Researcher: The target is a DUF5678 domain-containing protein from Microvirga: MDVSLTSHPVYRAYVIDPNGGILIAHALICQSDDEAISKAKEYATGNAVELWDRGRKIAFIPLGGAPCVIF

The starting nanobody, numbered sequentially: QVQLVESGGGVVQPGRSLRLSCAASGFTGFILQSGWYRQAPGKQRELVASIRAILGKINYADSVKGRFTISRDNSKNTMYLQMNSLKPEDTAVYYCAKLVMSDYEPNTRYWGQGTQVTVSS

Here is the predicted structure of the unmutated complex.
Amino acid sequence: MDVSLTSHPVYRAYVIDPNGGILIAHALICQSDDEAISKAKEYATGNAVELWDRGRKIAFIPLGGAPCVIF
Amino acid sequence: QVQLVESGGGVVQPGRSLRLSCAASGFTGFILQSGWYRQAPGKQRELVASIRAILGKINYADSVKGRFTISRDNSKNTMYLQMNSLKPEDTAVYYCAKLVMSDYEPNTRYWGQGTQVTVSS
């Protein structure tokens, strides 16, 4: 049994400062990457957003309605 | 109790160097990001340099790239900002800050008291 089958994700959306730092970090309660991406987009109103599950980078959501980059 | 103590500020001539230190103690949460900010008179506080806990990603403001270097010594719980080729525009109060994150609560950014850097002829 792969141990990863029993672990749970810890999704976080990082609102990105114009100089590239984390301005605000939000914890997201989600069951899947797709759900987390949908919720993270809600924070991309004035800043870009990075979406992570612990050390796994999931998506970058640019400002201004440009397409998300999914990793 | 959380403490962040900056040191290394001072008055220097243009083109000179300074090294800022930030000693941290009392942190019990996950430190997501450590960074240096500055605030010049009449301006908003701006991020100068940051380093993330995960993967050690470093970011710099465009105005300091190539001149400033952030680093840390985890054995001493200390963060540094090496500031080379200082310009009058770098004159500001410099603050170290740490962003702490928990799984269930809003993040909290802790600030030091600040150290003055003055670059003038």
């Amino acid at each position: 049994m792969d141990v990863s089958l029993t672990s749970h994700p810890v999704y976080r959306a990082y609102v990105i400062d114009p100089n590239g730092g984390i301005l605000i970090a939000h914890a997201l309660i989600c069951q899947s990457d797709d759900e987390a991406i949908s919720k993270a987009k809600e924070y991309a109103t004035g800043n870009a957003v990075e979406l992570w599950d612990r050390g796994r980078k999931i998506a970058f959501i640019p400002l201004g309605g440009a397409p998300c980059v999914i990793f | 109790q959380v403490q962040l103590v900056e040191s290394g500020g001072g008055v220097v001539q243009p083109g000179r160097s300074l090294r800022l230190s930030c000693a941290a103690s009392g942190f019990t949460g996950f430190i997501l990001q450590s960074g240096w900010y500055r605030q010049a008179p009449g301006k908003q506080r701006e991020l100068v340099a940051s380093i993330r806990a995960i993967l050690g990603k470093i970011n710099y403001a465009d105005s300091v790239k190539g001149r400033f270097t952030i680093s840390r010594d985890n054995s001493k719980n200390t963060m540094y900002l090496q500031m080379n080729s200082l310009k009058p525009e770098d004159t500001a109060v410099y603050y170290c800050a740490k962003l702490v994150m928990s799984d269930y609560e809003p993040n909290t950014r802790y600030w030091g008291q600040g150290t003055q850097v003055t670059v003038s002829s």

Modeller: All structures and binding effects here are computed, not measured.

Researcher: Is the binder improved by F30→T + L32→I, in CDR1?

Modeller: It appears not; predicted binding worsens. In the reference, our best design so far, L32 rests against target Y14 and I22, while F30 grazes target R12. The variant has no reliable pose, so neither mutation can be singled out.

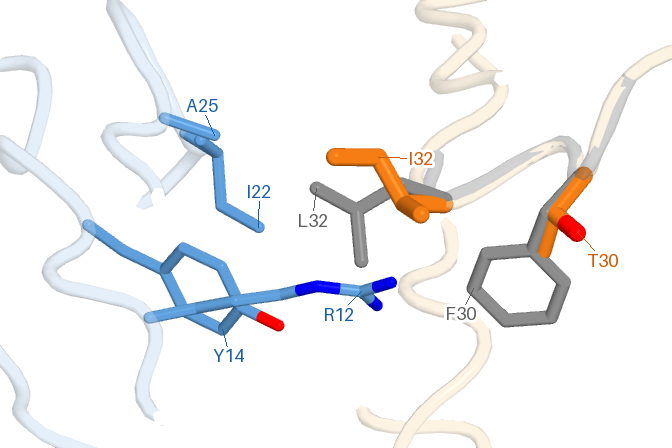
F30→T + L32→I overlaid on the reference pose, with old side chains gray, new ones orange, and target R12, Y14 and I22 blue. These views use one predicted model apiece and draw its polar contacts as dashes; the description keeps to bonds found in a majority of the models.

Researcher: Is binding worse or better with R52→K + L55→I, in CDR2?

Modeller: Far worse, as modelled. R52 lies against target I22 and forms a salt bridge with E50, while L55 touches target W52. Lysine keeps the charge but may not replace arginine's broad, flat end group. With paired mutations and an uncertain pose, that is tentative.

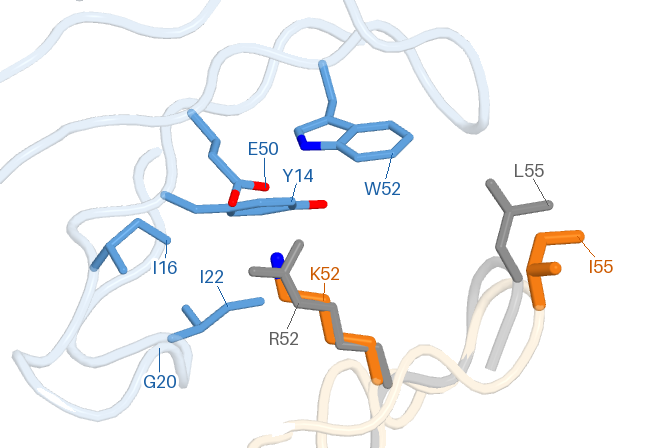
R52→K + L55→I overlaid on the reference pose, near target I22, E50 and W52.

Researcher: Does N107→S, in CDR3, tend to improve or spoil binding?

Modeller: It tends to improve predicted binding, and becomes the reference. Serine keeps asparagine's packing and hydrogen bond with target A25 and adds a backbone-to-backbone bond there. The smaller side chain probably lets the loop settle against this strand. Binder Y104 also gains contact with target I29.

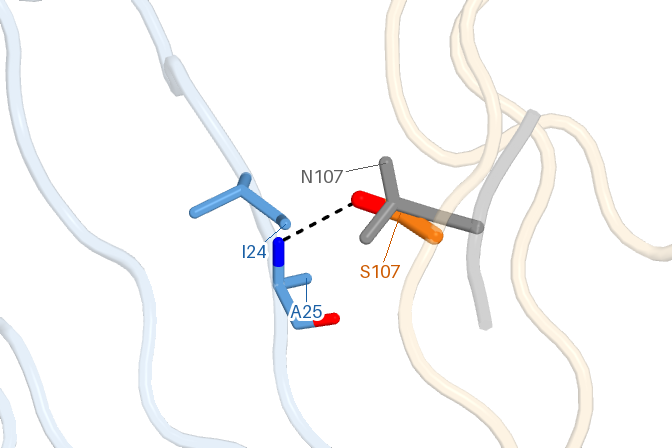
N107→S beside target I24 and A25.

Researcher: Does F30→E + Q33→V + M101→W make a better or worse binder?

Modeller: A worse one, by prediction. E30 gains a salt bridge with target R12, and W101 adds target H26 to methionine's contacts. But valine cannot make glutamine's hydrogen bond to the target I22 backbone, and binder L32 leaves target Y14 and I22. Those losses may outweigh the gains.

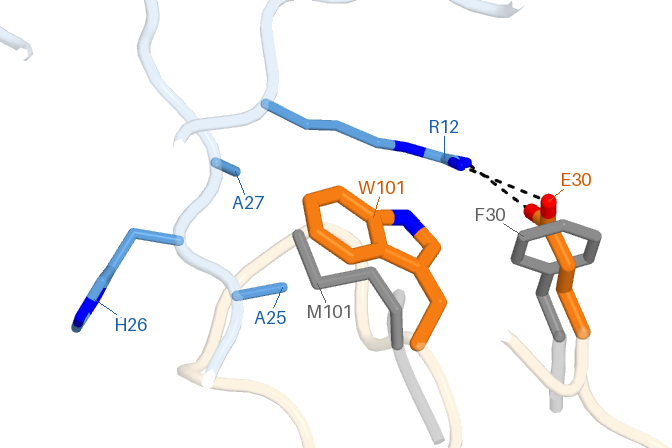
F30→E and M101→W beside target R12, A25, H26 and A27.

Researcher: Briefly: S102→D + D103→E + E105→D and binding?

Modeller: No predicted effect, so the reference stays. Binder position 103 trades its salt bridge with target R12 for packing against V10, perhaps an even exchange. Binder positions 102 and 105 only skim the target either way.

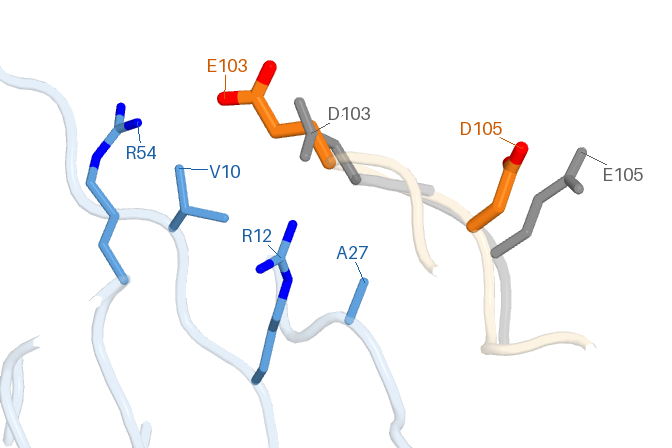
D103→E and E105→D beside target V10, R12 and A27.

Researcher: True or false: compared with the reference, M101→Q changes binding very little.

Modeller: True in the predictions, and it is not kept. Glutamine stays against target R12 but gives up methionine's contacts with A25 and A27, suggesting that this packing contributes little.

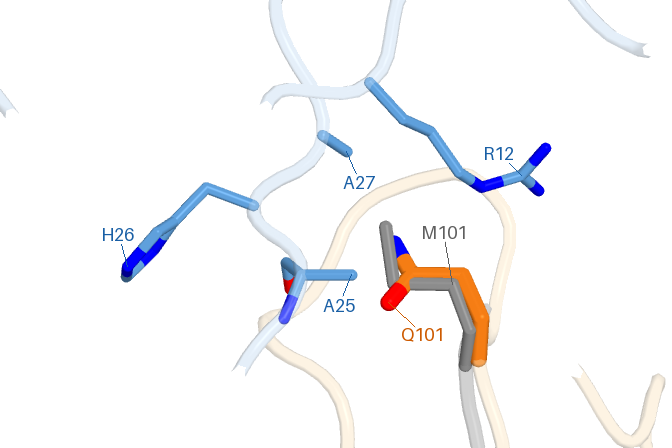
M101→Q beside target R12, A25 and A27.

Researcher: Is the binder improved by R52→L + S102→Y + S107→G?

Modeller: It appears not; computed binding is much worse. Leucine cannot form the salt bridge with target E50, glycine removes the side chain beside target A25, and tyrosine adds bulk near target A27. Any could matter, as the variant cannot be placed reliably.

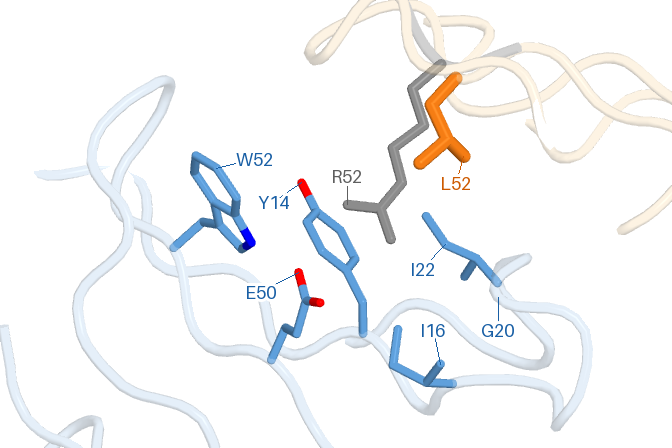
R52→L beside target I22, E50 and W52.

Researcher: Is binding worse or better with L55→D + M101→D?

Modeller: Better, as predicted, and both mutations enter the reference. D101 forms a salt bridge with target R12, where methionine only packed. D55 brushes target W52, where leucine had no stable contact, and binder I54 now rests on that ring. The charge pair is a plausible cause, though this round does not isolate it.

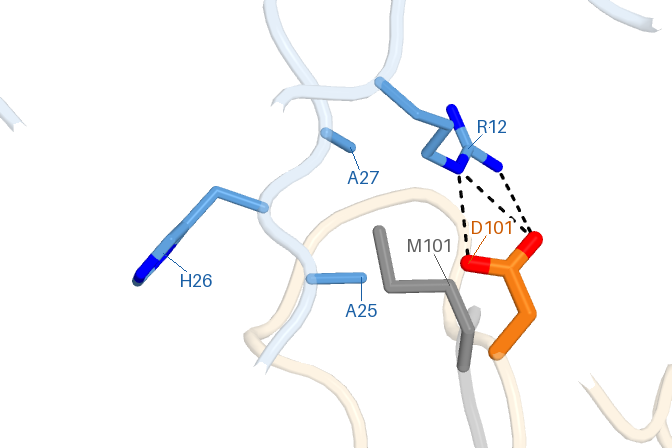
M101→D beside target R12, A25 and A27.

Researcher: Does L32→I + R52→Y + I54→Y tend to improve or spoil binding?

Modeller: It is predicted to spoil it badly. Y52 hydrogen-bonds to target E50 but cannot pair with its charge, a likely cost. Y54 sits against target R54 and G55 instead of W52, and binder Q33 loses its bond to the target I22 backbone. I32 still touches target Y14.

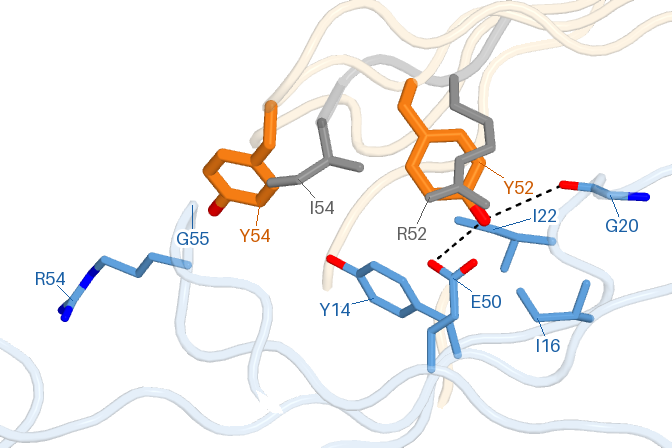
R52→Y and I54→Y beside target I22, E50, R54 and G55.

Researcher: Does D55→G + P106→D + S107→A make a better or worse binder?

Modeller: A worse one, as modelled. D106 gains hydrogen bonds to target H26 and A27, and G55 has little contact to lose. A107 keeps the backbone pairing with target A25 but loses serine's side-chain bond and packing, while binder D103 loses its salt bridge with target R12. The new bonds apparently do not compensate.

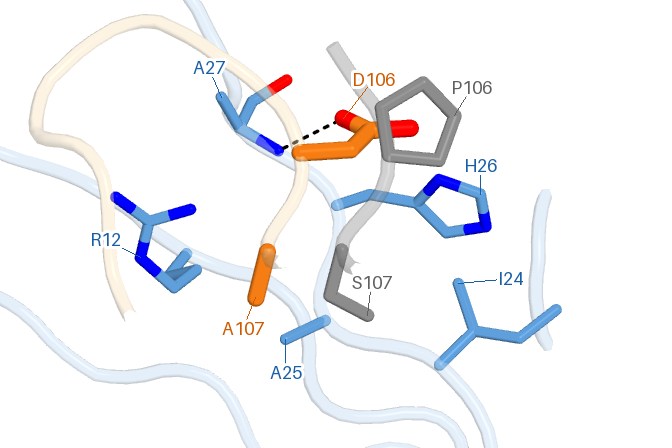
P106→D and S107→A beside target A25, H26 and A27.

Researcher: Briefly: Q33→W and binding?

Modeller: It greatly impairs predicted binding. Tryptophan still lies against target G21 and I22, but the hydrogen bond to the I22 backbone disappears. This lone mutation suggests that the target loop needs a slim polar partner, although the lost bond and added bulk cannot be separated.

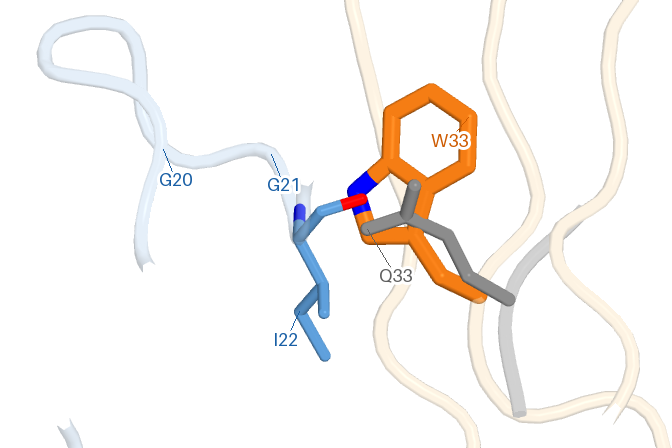
Q33→W beside target G20, G21 and I22.

Researcher: True or false: R52→N + D101→I + D103→Y changes binding very little.

Modeller: False; predicted binding deteriorates sharply. The mutations remove the positive charge facing target E50 and the negative charges facing target R12. Losing those salt bridges is a likely explanation, but there is no dependable pose to confirm it.

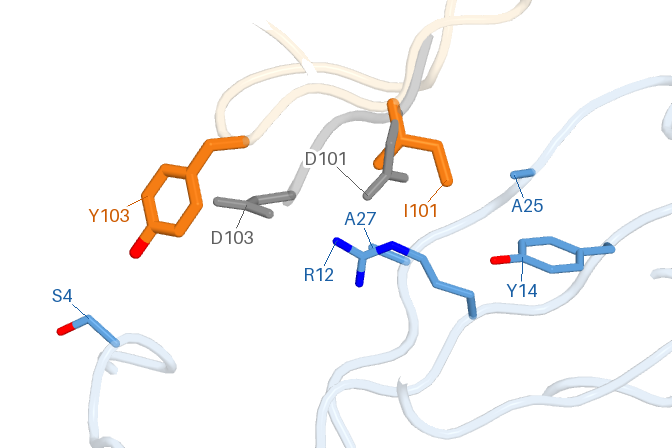
D101→I and D103→Y overlaid on the reference pose, near target R12, Y14 and A27.

Researcher: Is the binder improved by I54→P?

Modeller: It appears not; predicted binding is unchanged, and I54 stays. Proline keeps the contact with target W52 and adds Y14 and I22. Binder R52, however, now sits near the like-charged target K57, which may offset the extra packing.

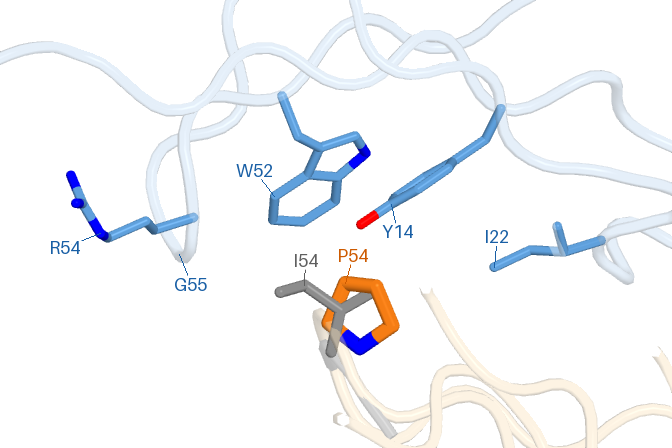
I54→P beside target Y14, I22 and W52.

Researcher: Is binding worse or better with S107→D?

Modeller: Worse, by prediction. Aspartate still hydrogen-bonds to target A25, but the backbone-to-backbone bond goes, as does binder D103's salt bridge with target R12. Like asparagine, it may be too large to let the backbones meet.

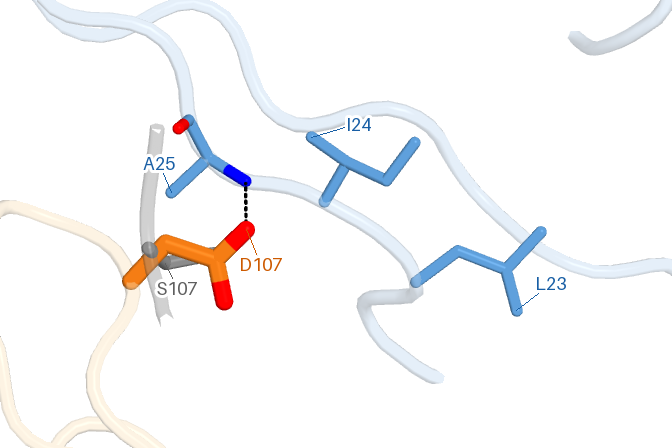
S107→D beside target L23, I24 and A25.

Researcher: Does I54→V + N59→T + D103→W tend to improve or spoil binding?

Modeller: It seems to do neither in the predictions, so the reference stands. V54 keeps target W52 and adds Y14. T59 gives up the hydrogen bond to target G20 and touches N19, while W103 loses the salt bridge with target R12. New packing may balance the lost polar contacts.

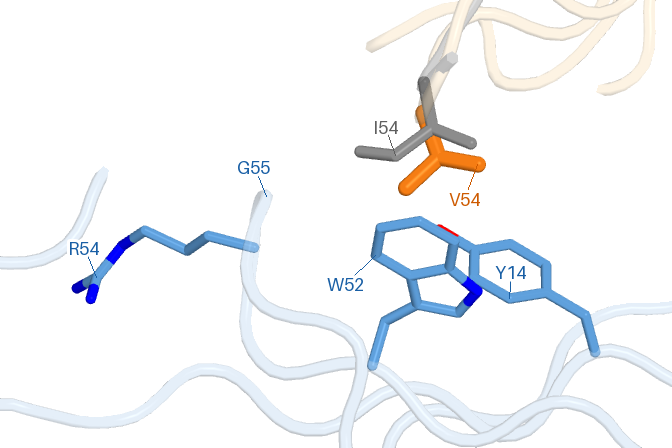
I54→V beside target Y14 and W52.

Researcher: Does F30→E + D101→S + P106→T make a better or worse binder?

Modeller: A better one, as computed, and it becomes the reference. F30 had no stable contact, whereas E30 forms a salt bridge with target R12 as position 101 gives one up. T106 keeps target I24 but leaves H26. Binder L32 and D103 gain packing against target R12 and V10, respectively. Approaching the arginine from CDR1 may fit better, but no mutation earns the credit alone.

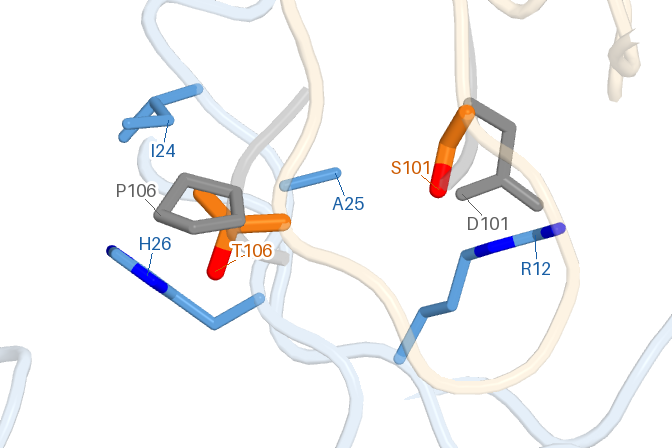
D101→S and P106→T beside target R12, I24 and H26.

Researcher: Briefly: S101→W and binding?

Modeller: No predicted effect, so serine stays. Where serine only grazes target R12, tryptophan covers R12, A25, H26 and A27, and the loop gains hydrogen bonds to the target backbone. Binder D103 loses its hold on target V10 and R12, possibly cancelling the benefit.

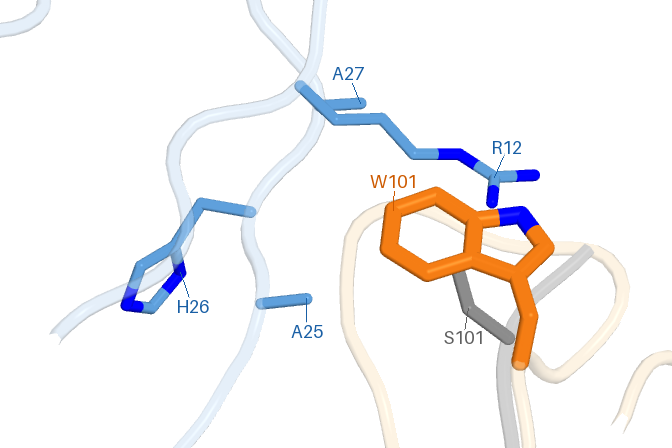
S101→W beside target R12, A25, H26 and A27.

Researcher: True or false: R52→Y + D103→T changes binding very little.

Modeller: False; modelled binding deteriorates greatly. Y52 replaces the salt bridge to target E50 with a hydrogen bond and loses the bond to the target G20 backbone. T103 keeps target V10 but loses the salt bridge with R12. Since other rounds tolerate losing that bridge, position 52 is the likelier cause.

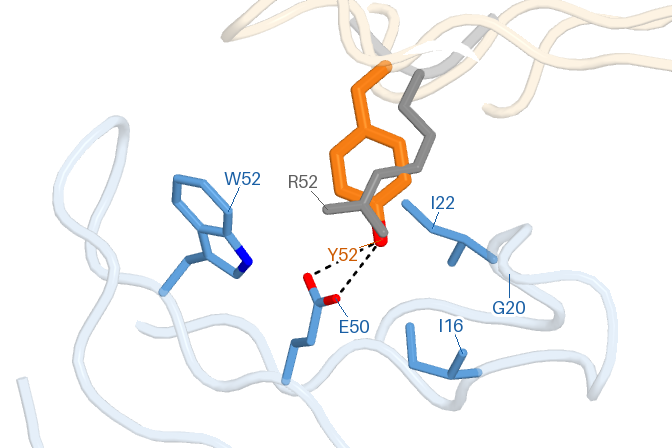
R52→Y beside target G20, I22 and E50.

Researcher: Is the binder improved by L32→W + Q33→L + E105→R?

Modeller: It appears not; predicted binding is far worse. Tryptophan may crowd leucine's place against target R12 and Y14, L33 has no side-chain donor for the target I22 backbone, and R105 reverses a charge near target A25 and A27. Without a trustworthy pose, the cause stays open.

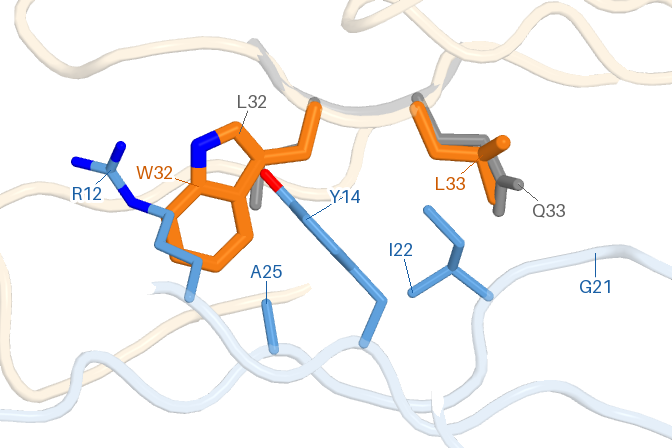
L32→W and Q33→L beside target R12, Y14 and I22.

Researcher: Which design is best overall?

Modeller: The one carrying F30→E + L55→D + M101→S + P106→T + N107→S, predicted to bind far better than the start: QVQLVESGGGVVQPGRSLRLSCAASGFTGEILQSGWYRQAPGKQRELVASIRAIDGKINYADSVKGRFTISRDNSKNTMYLQMNSLKPEDTAVYYCAKLVSSDYETSTRYWGQGTQVTVSS

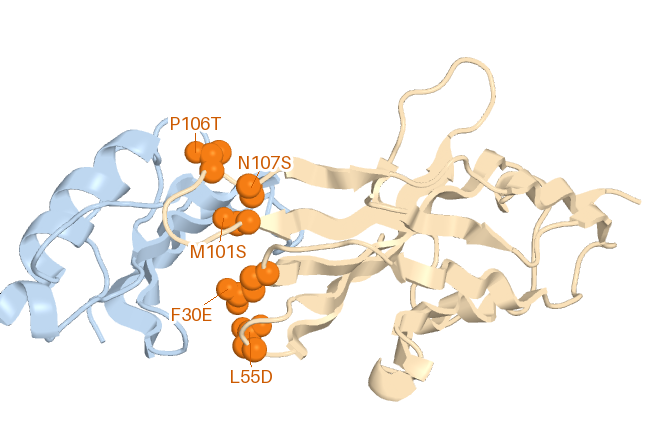
The final complex, with the target pale blue, the binder pale orange, and side chains that differ from the start as orange spheres.

Researcher: What does this target want from a binder?

Modeller: The predictions favor complementary charges and hydrogen bonds to the target's backbone. Binder R52 pairs with target E50, and every variant replacing it fares far worse, though always alongside other mutations. Target R12 suits acidic partners, here E30 and D103, with some freedom in their placement.

For the backbone bonds, they favor glutamine at binder position 33, facing target I22, and a small serine at 107, facing target A25. Binder R109 also bonds to the backbone of target I22 and L23, but is never varied. Hydrophobic packing surrounds these contacts: binder L32, I54, L99 and Y104 meet target Y14, W52, I22 and I29, respectively.

The predictions argue against replacing binder R52, putting hydrophobic residues at 33, or enlarging 107. Binder positions 54 and 101 tolerate several side chains, but extra packing there brings no predicted gain by itself.